The starting design is a 77-residue minibinder against a HEAT repeat domain-containing protein. It lays its first helix, two strands and their neighbouring loops against a largely helical face of the target. A computational assessment, rather than any experiment, lies behind every structure and every effect on binding described here.

Target sequence: MSCATSEAALVALDQIDRDHYADRLEAVLSDDHHAARRNALISLFKLRGEDVLDDAIGLAADPSDRVRKWAAHVLGGIDDDRARTTLEGLAMSDDSDIVALTARHARSVDPDRFRRRFAGALEEGDTLLPGEDLLNRQPTL

Starting design: SEEEFDRILKKMRKKAKENMKELGIEGLKNIDVSLYVEGGKMLVTVDLDPKEYSKEDMKKINKLKKLMKKTLKKLAQ

In silico complex, binder last:
Amino acid sequence: MSCATSEAALVALDQIDRDHYADRLEAVLSDDHHAARRNALISLFKLRGEDVLDDAIGLAADPSDRVRKWAAHVLGGIDDDRARTTLEGLAMSDDSDIVALTARHARSVDPDRFRRRFAGALEEGDTLLPGEDLLNRQPTL
Amino acid sequence: SEEEFDRILKKMRKKAKENMKELGIEGLKNIDVSLYVEGGKMLVTVDLDPKEYSKEDMKKINKLKKLMKKTLKKLAQ
């Protein structure tokens, strides 16, 4: 058995670990606390990119304007017609000024550049995403 | 321009970090500092749920809000 088999096994284990983390974050999207829901979405976007589209659309209807604000941020980084339609609805109709502002801004920026703005803050050693902190402080969630 | 926005955004994030450290609130969680364009002008927000913080910390957070707005006016002139 060669080293290639051992390398394939290590890649598979890393993928399983990331999938388990993502599954835990998916469960947190329905947590009672709005900060946990928001942070889980942000962390999922980092892990899965545009694959969080359905989650972000769902959270754009969240009762918390902080969650809806970050759903708009995430949707702004996804190049997809449903993301753009959802952003339009938030910009026109959301009762929170900050959500509507965020949605208008997200609609005005190319999704790839908007996404890099989000990622750039993380790469410069800015604060650890609160979603990871919440998961660490809430081991059962 | 998009490049100007990106440069100001980078400086605002750095200044937010510095201001939070100086105010002794760098350990607080769930505070969002965001930069927007509205009507051709840049706006900065500091977004949070005030129920999650003590009165003492809210005083410092309100000072952070004022400092971030002042910094943006200086950078965007």

In the binder's first helix, E2, E3 and D6 form salt bridges with the target's R113 and R117. Along the strands, binder D32 pairs with target R38 and binder D47 with target K69, while binder Y36 rests against the target's I98, L101, T102 and H105. Each round makes substitutions in the binder, working from the best design so far, called the parent.

Carrying E2S and V37A, the binder forms a predicted interaction that about matches the parent's. In the first helix, S2 still touches target R113 but gives up the salt bridge to target R117. On the first strand, A37 gains a backbone hydrogen bond to target H105. The pose shifts and binder E38 and L43 leave target L101, so gains and losses may cancel. The parent stays.

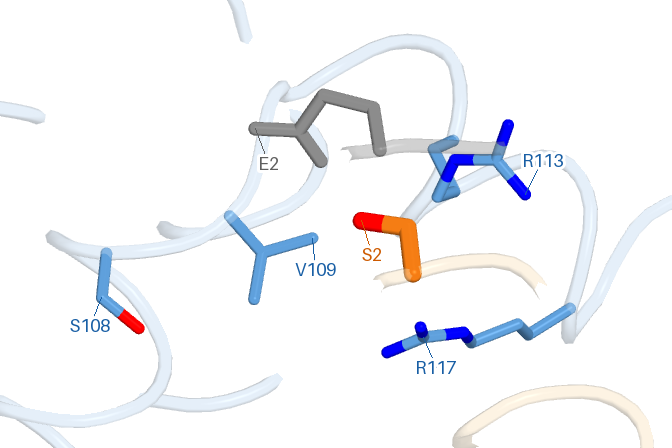
E2S beside target R113 and R117, with the old side chain in gray, the new one in orange and target residues in blue. Here and below, any dashes link polar atoms that lie close in one sampled model; the description keeps to bonds found in a majority of the models.

For V37S with L43I, the predicted outcome is a gain of affinity. S37 makes a backbone hydrogen bond to target H105, which the valine only grazed, and I43 on the second strand keeps the hydrophobic contact with target L101 as the pose shifts. Alanine at 37 made the same bond without a net gain, so having both contacts together may be what helps. Neither substitution is tested alone, and both carry forward.

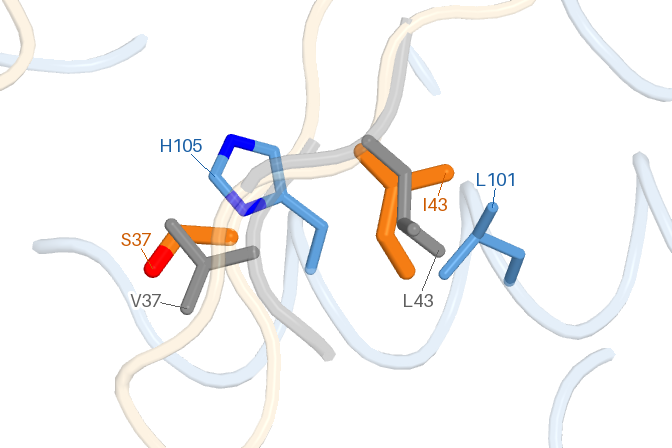
V37S and L43I with target L101 and H105.

Introducing V33L lowers the predicted affinity. Neither residue at this first-strand position touches the target steadily, so the effect is probably indirect. The pose shifts, separating binder Y36 from target I98 and binder E52 from target H34. V33 stays.

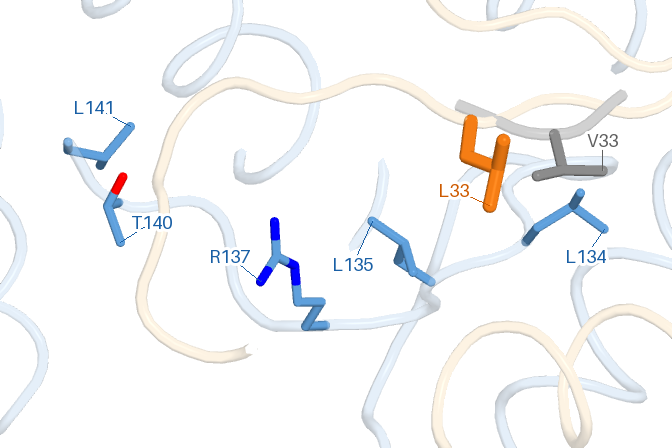
V33L with target L134, L135 and R137.

K29E with I43E is flagged for a large loss of predicted affinity. In the loop before the first strand, E29 loses the lysine's slight contact with target R137. E43 hardly reaches target L101, and the pose moves. A carboxylate is a poor partner for leucine, though either substitution could be responsible. Both are dropped.

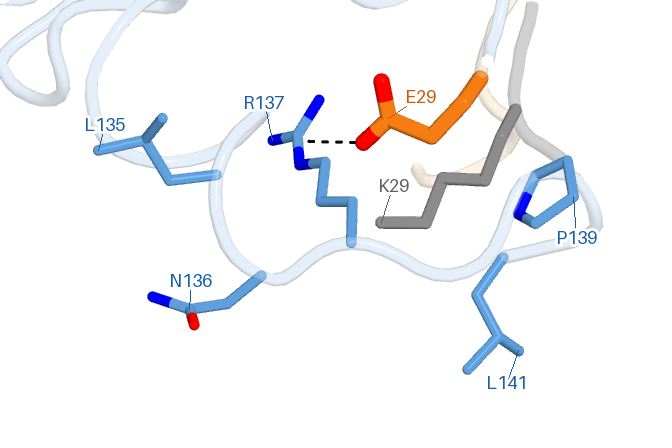
K29E with target L135, N136 and R137.

When you put R13Y into the binder, modelled affinity falls. From the first helix, R13 hydrogen-bonds to the backbone of target R117 and lies against target G120 and A121. The tyrosine makes no lasting contact, which suggests that arginine's reach and hydrogen-bond donors suit this spot. R13 is retained.

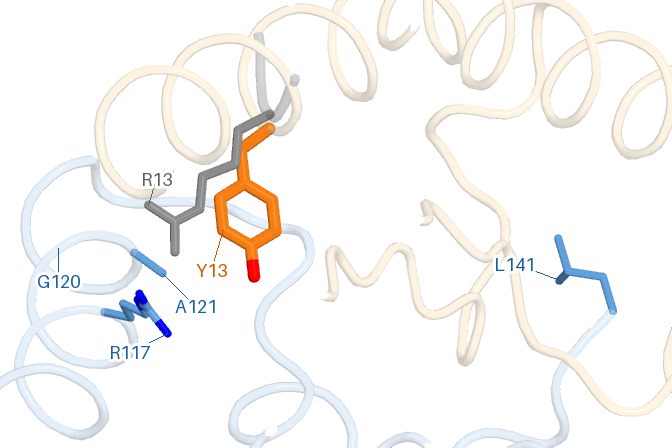
R13Y with target R117, G120 and A121.

With D32S, the verdict on predicted binding is that it worsens. Serine stays against target W70 but no longer hydrogen-bonds to it, and the salt bridge to target K69 becomes a plain hydrogen bond as the pose shifts. This basic patch appears to want a full negative charge from the first strand, and D32 stays.

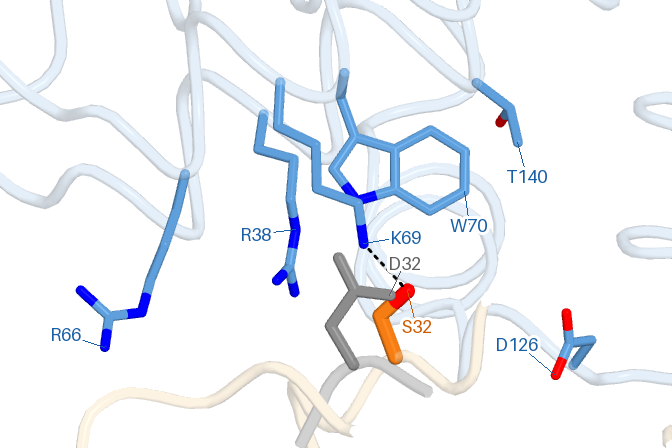
D32S with target R38, R66, K69 and W70.

Carrying R13E and I31Y, the binder forms a weaker modelled interaction than the parent does. E13 loses the arginine's contacts and brings a negative charge near target D126, where repulsion is likely. Y31, in the loop, only brushes the target. The pose shifts and binder E2 lets go of target R117. The result fits a preference for arginine at 13 without isolating it, and the pair is discarded.

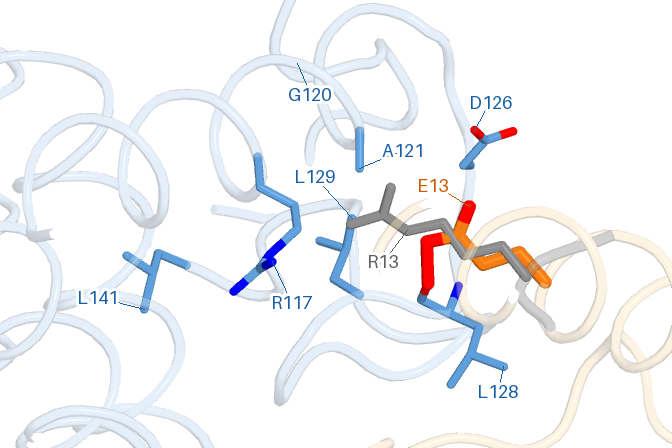
R13E with target R117, A121 and D126.

For S34D, the predicted outcome is a gain of affinity. On the first strand, the serine's hydrogen bond to target K69 becomes a salt bridge. Binder D47 also picks up a salt bridge to target R66, although binder Y36 loses touch with target I98. Another acid plausibly complements this cluster of positive charges, and S34D joins the parent.

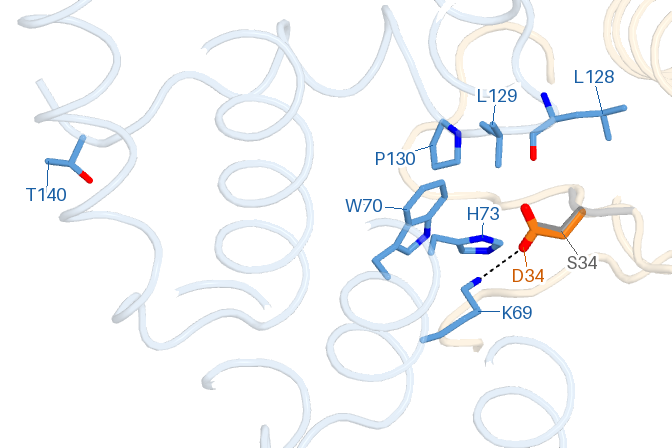
S34D with target K69, W70 and H73.

Introducing D34M and Y36S lowers the computed affinity. M34 lies against the target's K69, W70 and H73 but cannot form a salt bridge. S36 still meets target L101 and H105, but loses the tyrosine's contact with target H73 and its hydrogen bond to target T102. The new packing seems not to repay these losses, whose shares are unknown. The parent stands.

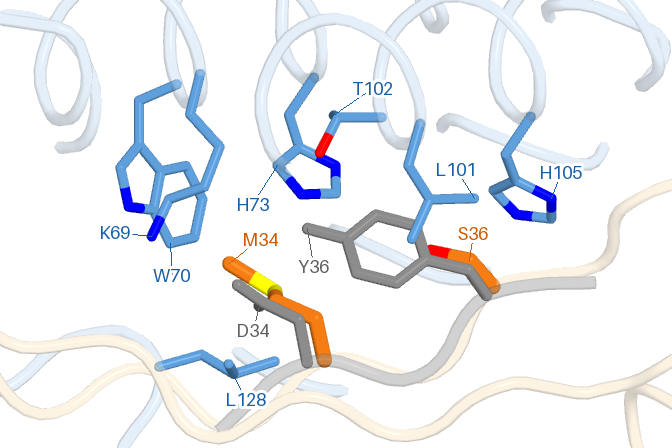
D34M and Y36S with target K69, W70, H73, L101, T102 and H105.

E3D with L9A is flagged as making little difference to predicted affinity. Both sit in the first helix. D3 forms a salt bridge with target R113, which E3 only skims in this parent, while A9 is too short to keep the contact with target R117. The pose shifts, and binder R13 and K17 lose hydrogen bonds to the target's backbone. The new bridge may offset these losses. Neither substitution is kept.

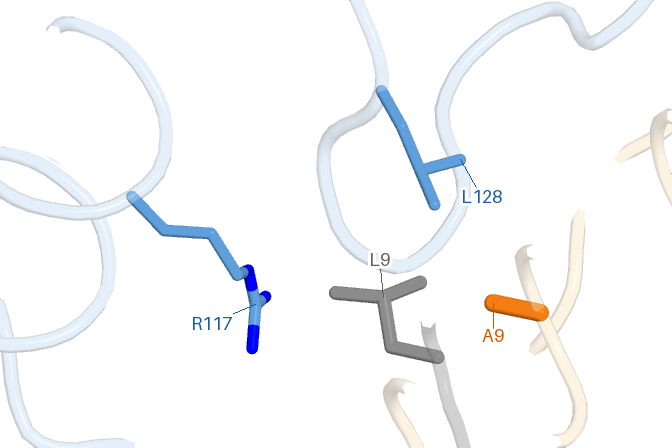
L9A with target R117 and L128.

When you put E2N into the binder, predicted affinity holds about level. Asparagine still touches target R113 and replaces the salt bridge to target R117 with a hydrogen bond. Together with the earlier serine, this suggests that charge is dispensable here, perhaps because binder D6 lies close to the same arginines. The parent keeps E2.

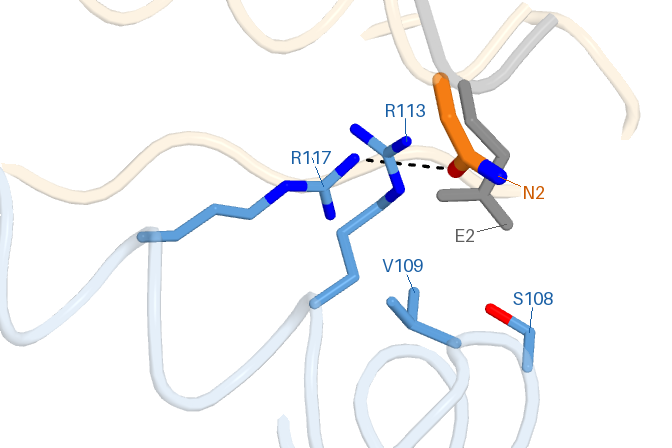
E2N with target R113 and R117.

With I43N and E52D, the verdict on predicted binding is that it worsens greatly. The polar N43 loses target L101, and binder S37 loses its backbone bond to target H105. In the loop after the second strand, the shorter D52 gives up a hydrogen bond to target H33. Losing the hydrophobic contact is a plausible cause, but the two effects cannot be separated. Both substitutions are dropped.

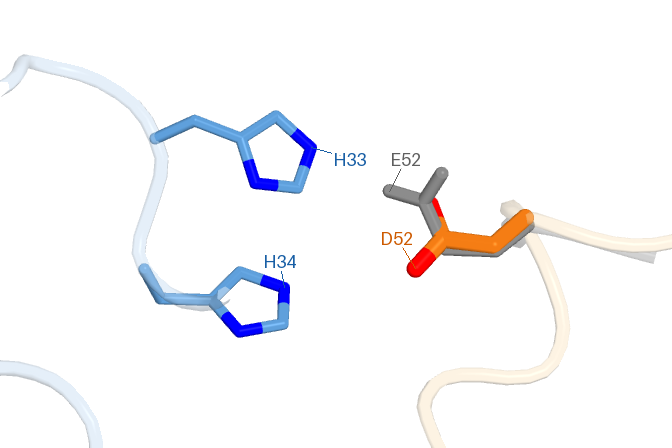
E52D with target H33 and H34.

Carrying K29Y, the binder forms a far weaker predicted interaction than the parent does. The loop lysine only grazes target N136, yet with tyrosine the binder cannot be placed reliably, so contacts do not explain the result. It does show that position 29 is sensitive by itself, another reason not to blame I43E alone for the earlier loss. K29 stays.

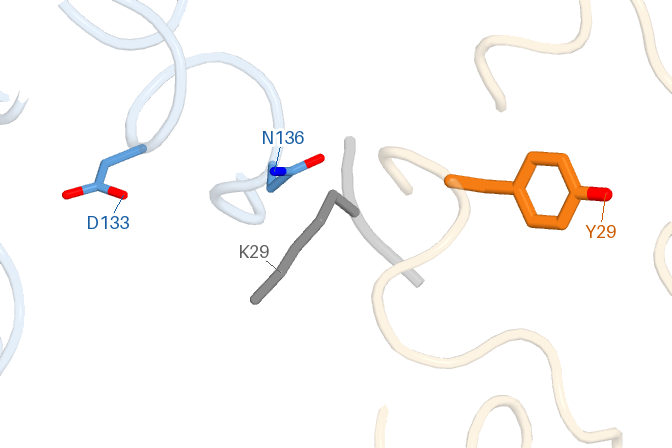
K29Y with target D133 and N136.

For E38D with L48V, the predicted outcome is a gain of affinity. On the first strand, D38 keeps the salt bridge to target R104 and adds contact with target L101. V48, in the loop, is as marginal to target R66 as the leucine was. The shorter acid may fit more snugly, though an indirect contribution from V48 remains possible. Both carry forward.

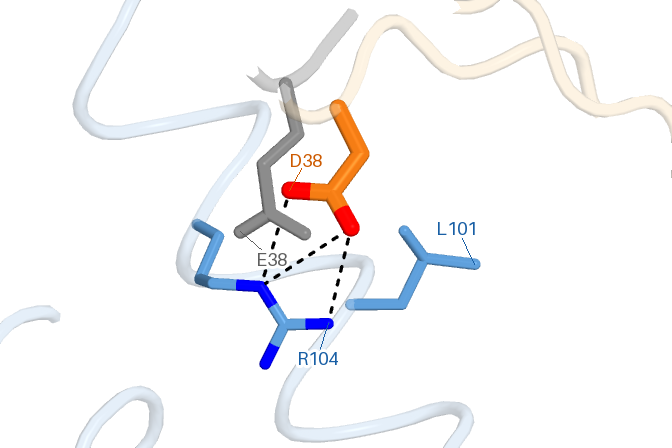
E38D with target L101 and R104.

Introducing L9K lowers the predicted affinity. The lysine leaves target R117 for target L128, and binder R13 loses its hydrogen bond to the target's backbone. The same two contacts went missing with L9A and E3D at no net cost, so the added positive charge near the target's arginines may be the problem. L9 stays.

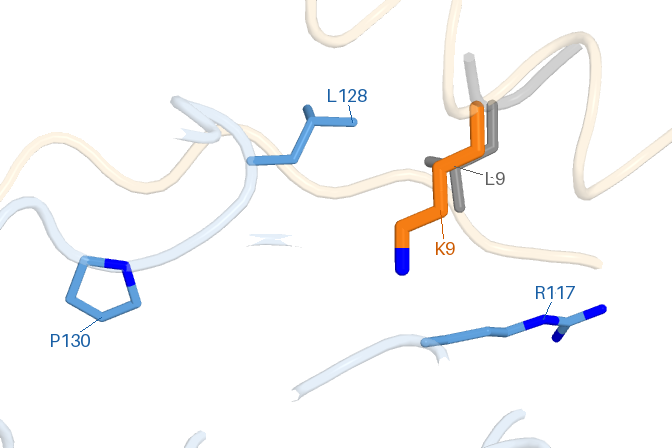
L9K with target R117 and L128.

E3P with I43W is flagged for a large loss of predicted affinity. Proline removes the salt bridge that E3 makes to target R113 in this parent. W43 still meets target L101, but binder Y36, D38 and T45 lose contact with target H73, L101 and I98 respectively. The bulky ring may be propping the strands away from the target, though the proline could share the blame. The parent is unchanged.

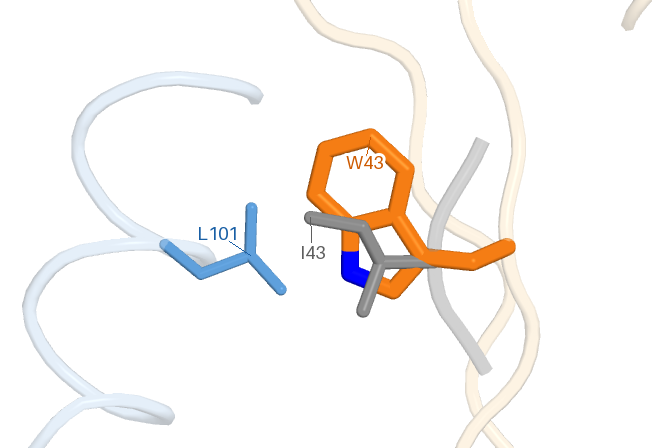
I43W with target L101.

The best design overall carries S34D, V37S, E38D, L43I and L48V. Its predicted binding is far better than that of the starting design, and its interface is modelled with confidence.

Final design: SEEEFDRILKKMRKKAKENMKELGIEGLKNIDVDLYSDGGKMIVTVDVDPKEYSKEDMKKINKLKKLMKKTLKKLAQ

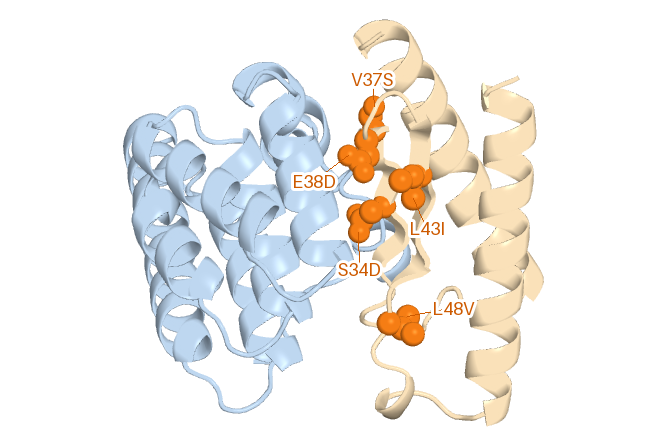
The final complex, with the target in pale blue, the binder in pale orange and side chains that differ from the start as orange spheres.

The predictions favor a binder that meets this target's basic surface with acids. The clearest evidence is for aspartates at binder positions 32 and 34, facing the target's patch of R38, R66 and K69, where binder D47 joins them. Binder D38 pairs with target R104. In the first helix, binder E3 and D6 engage the target's R113 and R117, arginine is preferred at 13, and position 2 tolerates a neutral polar residue.

At the target's I98, L101, T102 and H105, the favored binder has tyrosine at 36, serine at 37 bonding through the backbone, and a medium-sized aliphatic residue such as isoleucine at 43, although these preferences all come from paired substitutions. Every design with a charged, polar or bulky aromatic residue at 43 is predicted to bind far worse, always alongside a second change. The predictions also argue against lysine at 9, tyrosine at 29 and leucine at 33 of the binder, the last two showing that a position can matter while making little direct contact with the target.